Q: The target is a DUF4240 domain-containing protein from Methanosarcinaceae: MSDKMMRGSRENLMSEDKFWEIIELSKADDPQDQLDNLVEQLSAMTADDIFGFDYQLDKHLEMSYNSDLWAAAYIVCGGCSDDAFDYFRAWLVSKGRDVFEKALENPDSLLDVFEAMDDADFPENEEILYATLDAYDEATGKEDFYDVLDTFEDNFQIVEIELTWDEDDPKTLAAVCPNLFERYYDDPL

The starting minibinder is: MATLPERYEIVDRLIAEAVERLGVDPTKKEINRVKKLARLRARRAGVTPESLAAFITDMLRRR

This is the structural model for those sequences.
């Protein structure tokens, strides 16, 4: 492309309030039903709305990429790889604004959420990551999501994390999430 | 501090499983899912978007 036109940042395409409204309206008892609801809502919107939602999703995935939340995931899931933590954070977004924001402030707040979960459910949801791609393809009849994304300013940031806990020293996990540790460390989900 | 070649190896490892889940002739939808994962995970490896395009293309060719 010899003359690339930059459209600016996606950050103003969708408000944070609208992002969370879409998540809230998607909620269902079954994670697959929630995913279907989410894709249906987004596919009825404009391409710019979908890019705006995608920006908000990525922003919240970045906000939740931190040591304390990783400790919570490690405790309740019986270990948590880099990949599993991506799926845990997508799951956390799907639980809505109140749960997400309380967990960012103190991951131990998730105790009530985990105790209320259906025995068949697990706090990882990879498919949430792809919802905007599915919706875009349906809304536009195209598959050029990333070609169009390249016309926006790239606000991609390198995210480095320094863990405050050590998987070989359980006391360091208990220090971060004492209530989750007491309930789940020896009996994970 | 990881060098550029070491960063390429890290990203390749991070998305190799996603590439292995693809069939013989992956659809554009499936390729875009790999691109989504690659972009999310490259932030941890210090790899730029231009490098991502090269990694994805190269990984698909090696199949």
């Amino acid at each position: 492309m010899s003359d690339k036109m930059m459209r600016g940042s996606r950050e103003n395409l969708m408000s944070e309030d609208k992002f969370w409204e879409i998540i809230e309206l998607s909620k269902a008892d079954d994670p697959q039903d929630q995913l279907d609801n989410l894709v249906e809502q987004l596919s009825a919107m404009t391409a710019d709305d979908i890019f705006g939602f995608d920006y908000q999703l990525d922003k919240h995935l970045e906000m939740s990429y931190n040591s304390d939340l990783w400790a919570a995931a490690y405790i309740v899931c019986g270990g948590c790889s880099d990949d599993a933590f991506d799926y845990f954070r997508a799951w956390l977004v799907s639980k809505g604004r109140d749960v997400f924001e309380k967990a960012l402030e103190n991951p131990d707040s998730l105790l009530d959420v985990f105790e209320a979960m259906d025995d068949a459910d697990f706090p990882e949801n990879e498919e949430i990551l792809y919802a905007t791609l599915d919706a875009y393809d349906e809304a536009t009849g195209k598959e050029d999501f990333y070609d169009v994304l390249d016309t926006f300013e790239d606000n991609f940031q390198i995210v480095e994390i320094e863990l405050t806990w050590d998987e070989d020293d359980p006391k360091t996990l208990a220090a971060v999430c004492p209530n989750l540790f007491e309930r789940y460390y020896d009996d994970p989900l | 501090m990881a060098t550029l070649p070491e960063r390429y190896e890290i990203v390749d490892r991070l998305i190799a499983e996603a590439v292995e889940r693809l069939g013989v002739d992956p659809t554009k939808k499936e390729i875009n899912r790999v691109k989504k994962l690659a972009r999310l995970r490259a932030r941890r490896a210090g790899v730029t978007p231009e490098s991502l395009a090269a990694f994805i293309t190269d990984m698909l060719r090696r199949r």

All structures and binding outcomes here are computed predictions, not measurements.

Do R33I, K35I and K36N hurt or help binding? In binder helix 2, Arg33 forms salt bridges with target Glu127 and Asp134, Lys35 lies against target Tyr146, and Lys36 pairs with target Asp54 and Asp58.

A: They are predicted to hurt badly. No reliable pose emerges, so new contacts are unknown. Removing so much positive charge probably suits this acidic surface poorly.

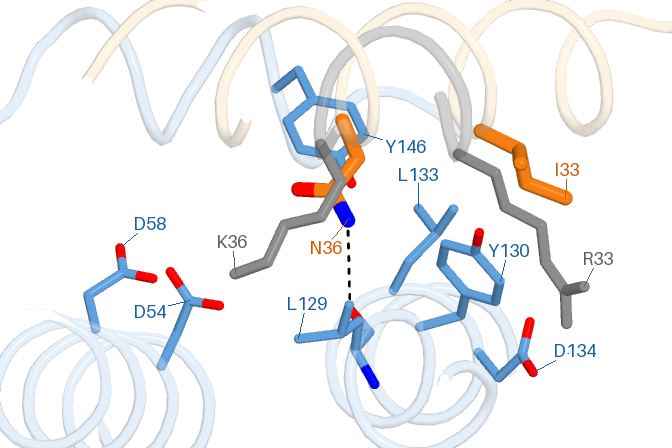
K36N and R33I, old side chains gray and new orange, with target Asp54, Asp58 and Asp134 in blue. These views use one predicted model apiece and draw its polar contacts as dashes; some don't hold up in repeat predictions, and the text doesn't count them.

Q: Would L14Y and K36H tighten or loosen the grip? Binder Leu14, in helix 1, grazes target Asp83, while Lys36 holds its aspartates.

A: Loosen it greatly, the prediction says. Tyr14 finds no lasting partner. His36 hydrogen-bonds to target Tyr146 and the Leu129 backbone, which seemingly cannot make up for the lost salt bridges.

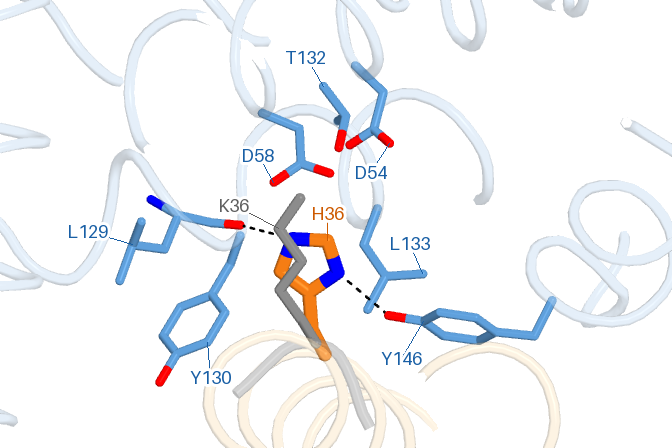
K36H with target Asp54, Asp58, Leu129 and Tyr146.

Q: Up, down or flat for L40D, R43Y and R44A? Around the end of helix 2, Leu40 touches target Asp86 and Leu129, Arg43 pairs with target Asp58 and Glu62, and Arg44 with target Asp86.

A: Predicted binding goes down, and the pose moves. Tyr43 and Ala44 touch target Ile158 and Tyr65 respectively, without salt bridges. Asp40 sits near target Asp58, probably adding repulsion.

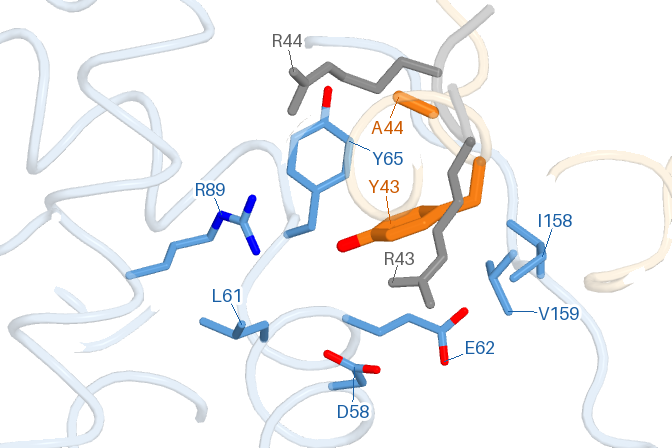
R43Y and R44A with target Asp58, Glu62, Tyr65 and Ile158.

Q: Do L14A, N32S and K36R hurt or help? Besides Leu14 and Lys36, this changes helix 2's Asn32, which touches target Tyr146 and hydrogen-bonds to the Glu143 backbone.

A: Neither, as modelled. Ala14 still grazes target Asp83, and Ser32 keeps only the Tyr146 contact. Arg36 pairs with target Asp58, suggesting that either long, positive side chain serves here.

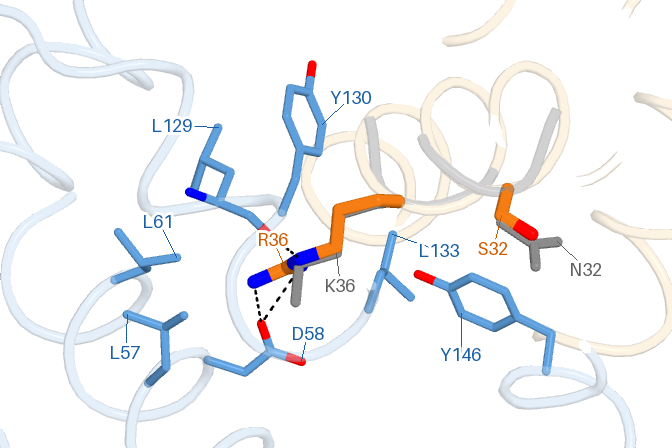
K36R and N32S with target Asp58, Tyr130 and Tyr146.

Q: Would K28P and R39Y tighten or loosen the grip? In helix 2, Lys28 rests on target Glu143, and Arg39 on target Tyr146.

A: Loosen it, by prediction. Those contacts survive, and Tyr39 hydrogen-bonds to target Asp150, but binder Arg21 loses target Glu126. Reduced positive charge may be the cost.

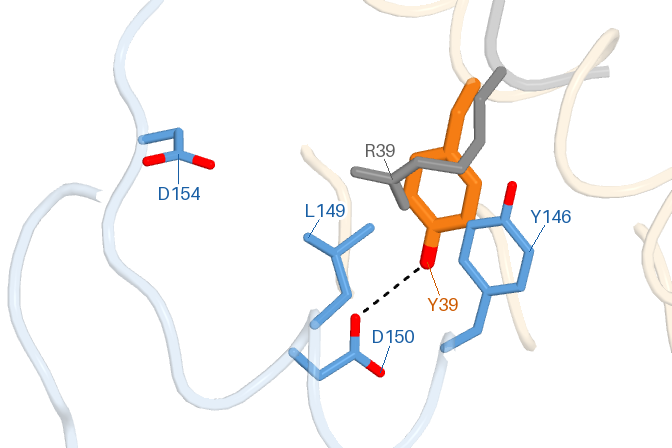
R39Y with target Tyr146 and Asp150.

Q: Up, down or flat for N32D, K36A and P49R? Asn32 and Lys36 have their original partners, and Pro49, in helix 3, lies against target Asp154 and Phe156.

A: Down, in the prediction, with a shifted pose. Asp32 nears the like-charged target Asp137, Arg49 only skims the surface, and Ala36 keeps just target Tyr130. Losing the lysine's salt bridges plausibly contributes.

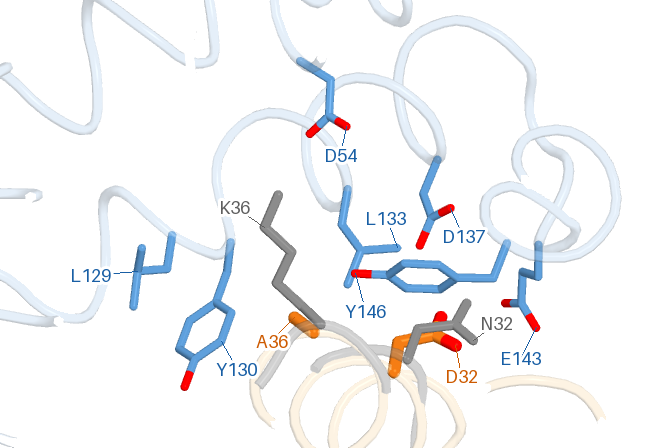
K36A and N32D with target Asp54, Tyr130 and Asp137.

Q: Do R39P and R43M hurt or help? Arg39 touches target Tyr146, and Arg43 supplements its salt bridges with a backbone hydrogen bond to target Val159.

A: Neither, computationally. Pro39 loses contact and Met43 keeps little. The binder resettles, bringing its Tyr8 onto target Tyr146 and its Phe55 onto target Asp83, which may compensate.

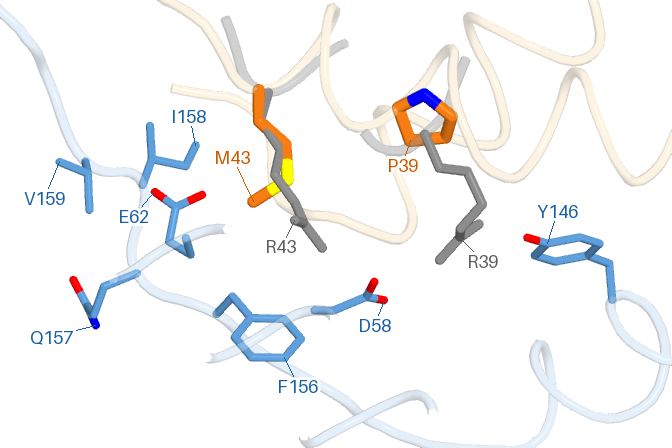
R43M and R39P with target Glu62, Tyr146 and Phe156.

Q: Would E17R, N32D and K35V tighten or loosen the grip? Glu17, in helix 1, sits near target Asp83, while Asn32 and Lys35 touch target Tyr146.

A: They are predicted to tighten it, so this variant replaces the starting design as the template for further replacements. Arg17 pairs with target Asp83, and Asp32 and Val35 stay on Tyr146. Turning repulsion into attraction is a plausible reason, though no replacement is tested alone.

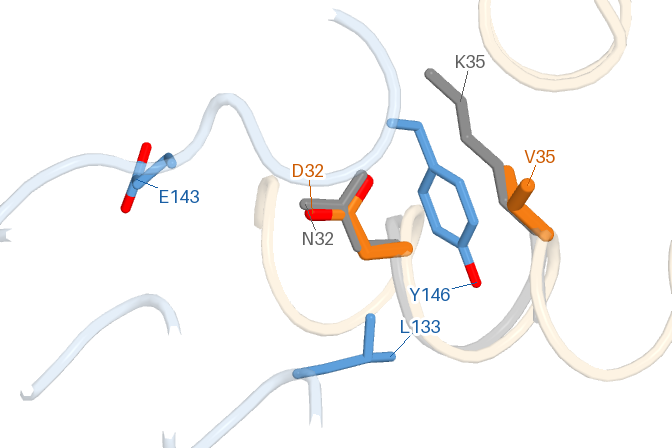
N32D and K35V with target Leu133, Glu143 and Tyr146.

Q: Up, down or flat for T27S and V47M? Thr27 and Val47 lie in binder loops, without persistent target contacts.

A: Predicted binding goes up, making this the template. Neither new residue holds the target, but binder Leu4 settles onto target Phe156, Gln157 and Ile158, while binder Arg17 and Arg21 lose their salt bridges. The benefit may be indirect, through that new packing.

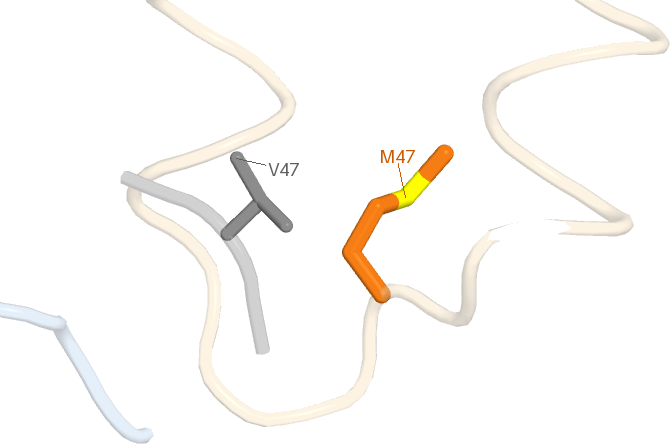
V47M, with the old binder laid onto the new pose and no target residue near enough to draw.

Q: Do E9R, A16P and M59W hurt or help? Glu9 and Ala16, in helix 1, and Met59, in helix 3, have no regular target partners.

A: Neither, as predicted against the template. Arg9 and Pro16 remain uninvolved. Trp59 hydrogen-bonds to target Glu126, without evident benefit.

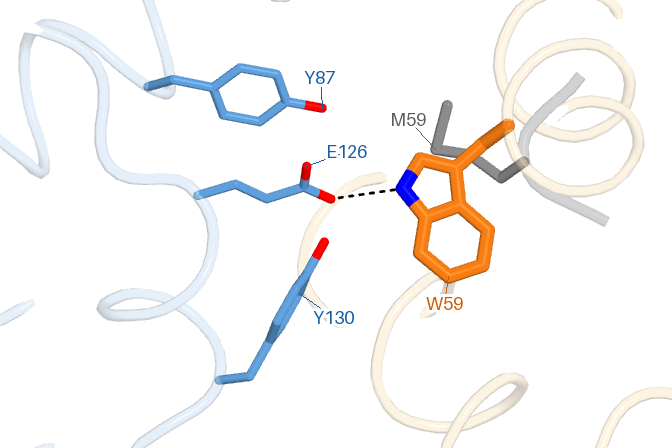
M59W with target Tyr87, Glu126 and Tyr130.

Q: Would just A16P and M59W, at those same noncontacting positions, tighten or loosen the grip?

A: Neither, likely. Modelled Trp59 hydrogen-bonds to target Glu126 and Tyr130, but binder Arg33 loses target Glu127, perhaps offsetting the gain.

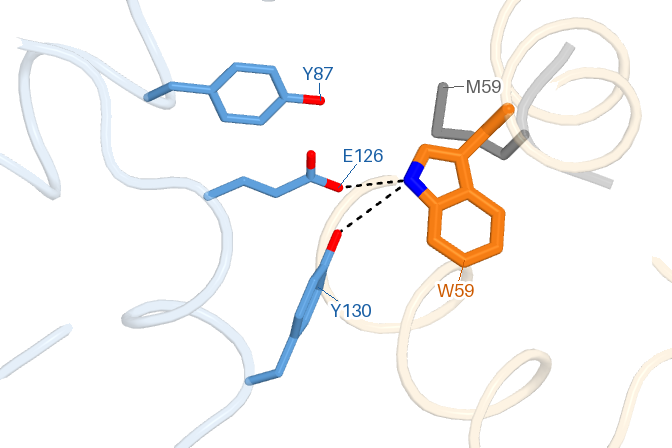
M59W beside target Glu126 and Tyr130.

Q: Up, down or flat for V24I and M59W? Val24, in a binder loop, also lacks a stable target contact.

A: Flat, by prediction. Ile24 stays uninvolved, Trp59 repeats those hydrogen bonds, and binder Arg63 pairs with target Glu126. Such polar contacts may barely repay the cost of displacing water.

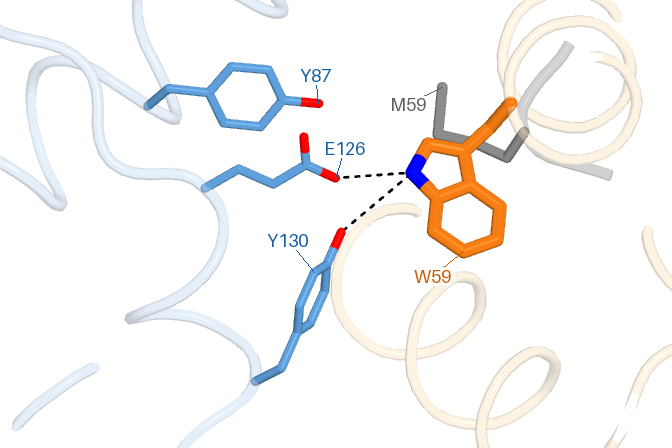
M59W near target Tyr87, Glu126 and Tyr130.

Q: Do L4M and R33K hurt or help? Leu4, in helix 1, covers target Phe156 through Ile158, and Arg33 bridges target Glu127 and Asp134.

A: Neither, in the model. Met4 keeps that packing and adds target Asp154. Lys33 stays on target Tyr130 without the salt bridges, so they may be dispensable, or offset by binder Lys29 reaching target Asp137.

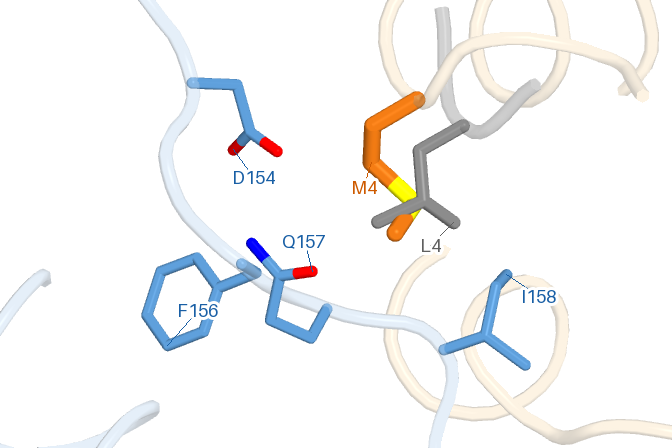
L4M with target Asp154, Phe156, Gln157 and Ile158.

Q: Would E9R, K36A and R39Y tighten or loosen the grip? Glu9 has no target partner, Lys36 pairs with target Asp54 and Asp58, and Arg39 now with target Asp150.

A: They are expected to loosen it. Arg9 stays free, Ala36 touches target Tyr130, and Tyr39 meets target Tyr146, Leu149 and Asp150. Packing and hydrogen bonding appear to be poor substitutes for these salt bridges.

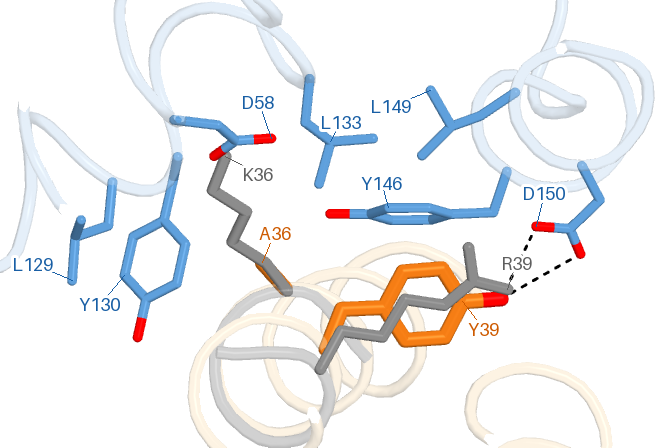
K36A and R39Y with target Asp58, Tyr130, Tyr146 and Asp150.

Q: Up, down or flat for R13E, A38G and M59W? Arg13, Ala38 and Met59, one in each binder helix, make no sustained target contact.

A: Predicted binding is flat. Glu13 and Gly38 remain outside the interface, and Trp59 again bonds to target Glu126, apparently adding little.

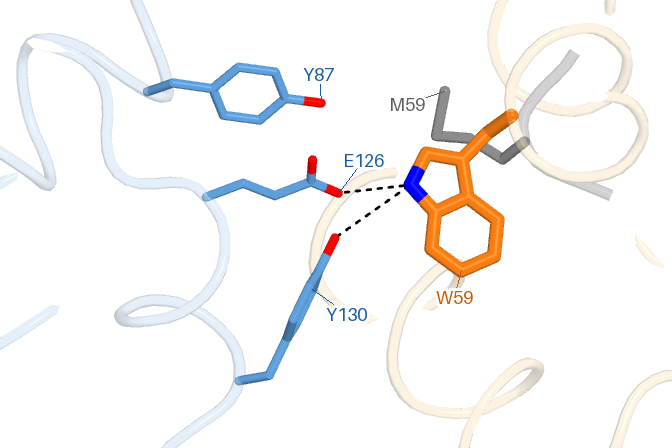
M59W alongside target Tyr87, Glu126 and Tyr130.

Q: Do R39Y and R41E hurt or help? In helix 2, Arg39 pairs with target Asp150, and Arg41 with target Asp83 and Asp86.

A: They hurt severely in the prediction. The binder shifts, Tyr39 rests on target Leu149, Glu41 has no partner, and Leu4 loses its packing. The aspartates probably repel glutamate, although R39Y may share the blame.

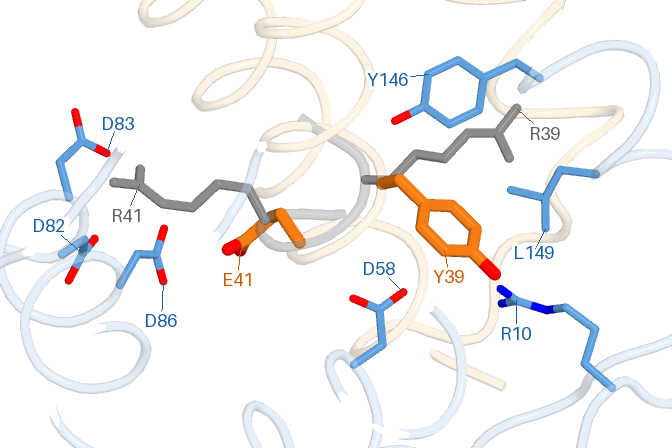
R39Y and R41E with target Asp83, Asp86, Tyr146 and Leu149.

Q: Would K36R and L37M tighten or loosen the grip? Lys36 holds target Asp54 and Asp58, and its neighbor Leu37 lies on target Tyr130.

A: Neither, likely. In the model, Arg36 retains Asp58 and bonds to the target's Leu129 backbone, while Met37 spreads across target Asp86, Leu129 and Tyr130. Preserving charge and hydrophobicity seems sufficient.

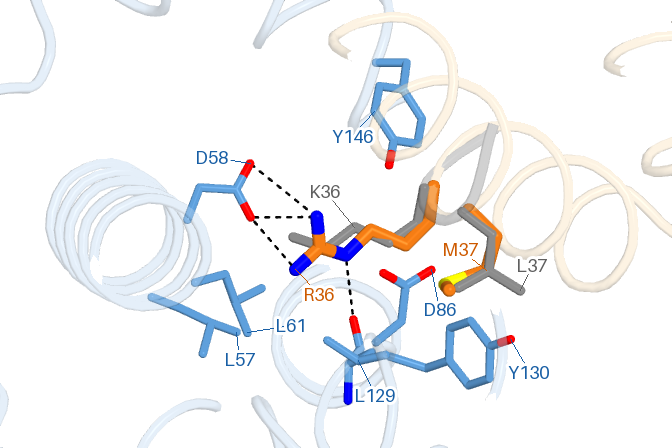
K36R and L37M with target Asp58, Asp86, Leu129 and Tyr130.

Q: Up, down or flat for K28R and R43Q? Lys28 bonds to the target's Glu143 backbone, and Arg43 pairs with target Asp58 and Glu62.

A: Flat, as computed. Arg28 keeps the lysine's contacts. Gln43 hydrogen-bonds to target Glu62 and the Gln157 and Val159 backbones, which may stand in for the charge.

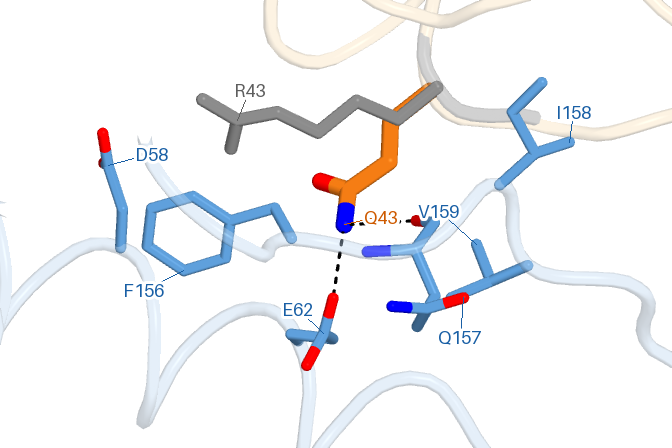
R43Q with target Glu62, Gln157 and Val159.

Q: Which design comes out best overall?

A: The template carrying E17R, T27S, N32D, K35V and V47M. It is predicted to bind far better than the start, with a confidently modelled interface: MATLPERYEIVDRLIARAVERLGVDPSKKEIDRVVKLARLRARRAGMTPESLAAFITDMLRRR

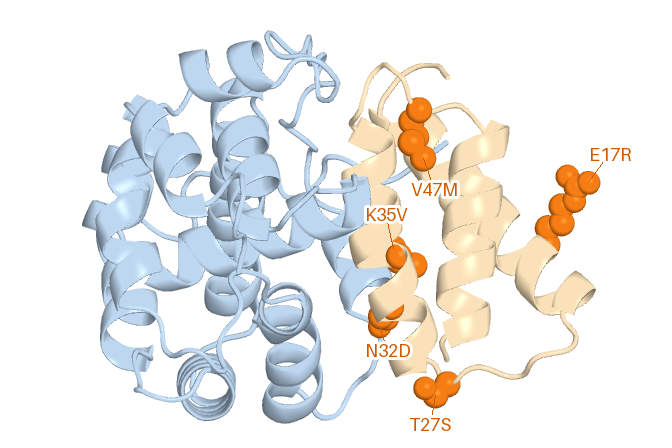
The final complex, target pale blue and binder pale orange, with side chains changed from the start as orange spheres.

Q: What does this target want from a binder?

A: The predictions favor a positively charged helix 2 facing the target's acidic residues. That means lysine or arginine at 36 for target Asp58, Arg41 for target Asp83 and Asp86, and probably support from binder Lys29, Arg39 and Arg44. Position 33 accepts lysine, and 43 can do without a charge.

They also favor nonpolar packing: Val35 on target Tyr146, and leucine or methionine at 37 on target Tyr130 and at 4 on target Phe156 and Ile158. Tryptophan at 59 adds contacts without predicted gain.

They disfavor losing the positive charge at 36, placing acids at 40 or 41, and tyrosine at 39. Each warning is an inference, since those replacements always come with others.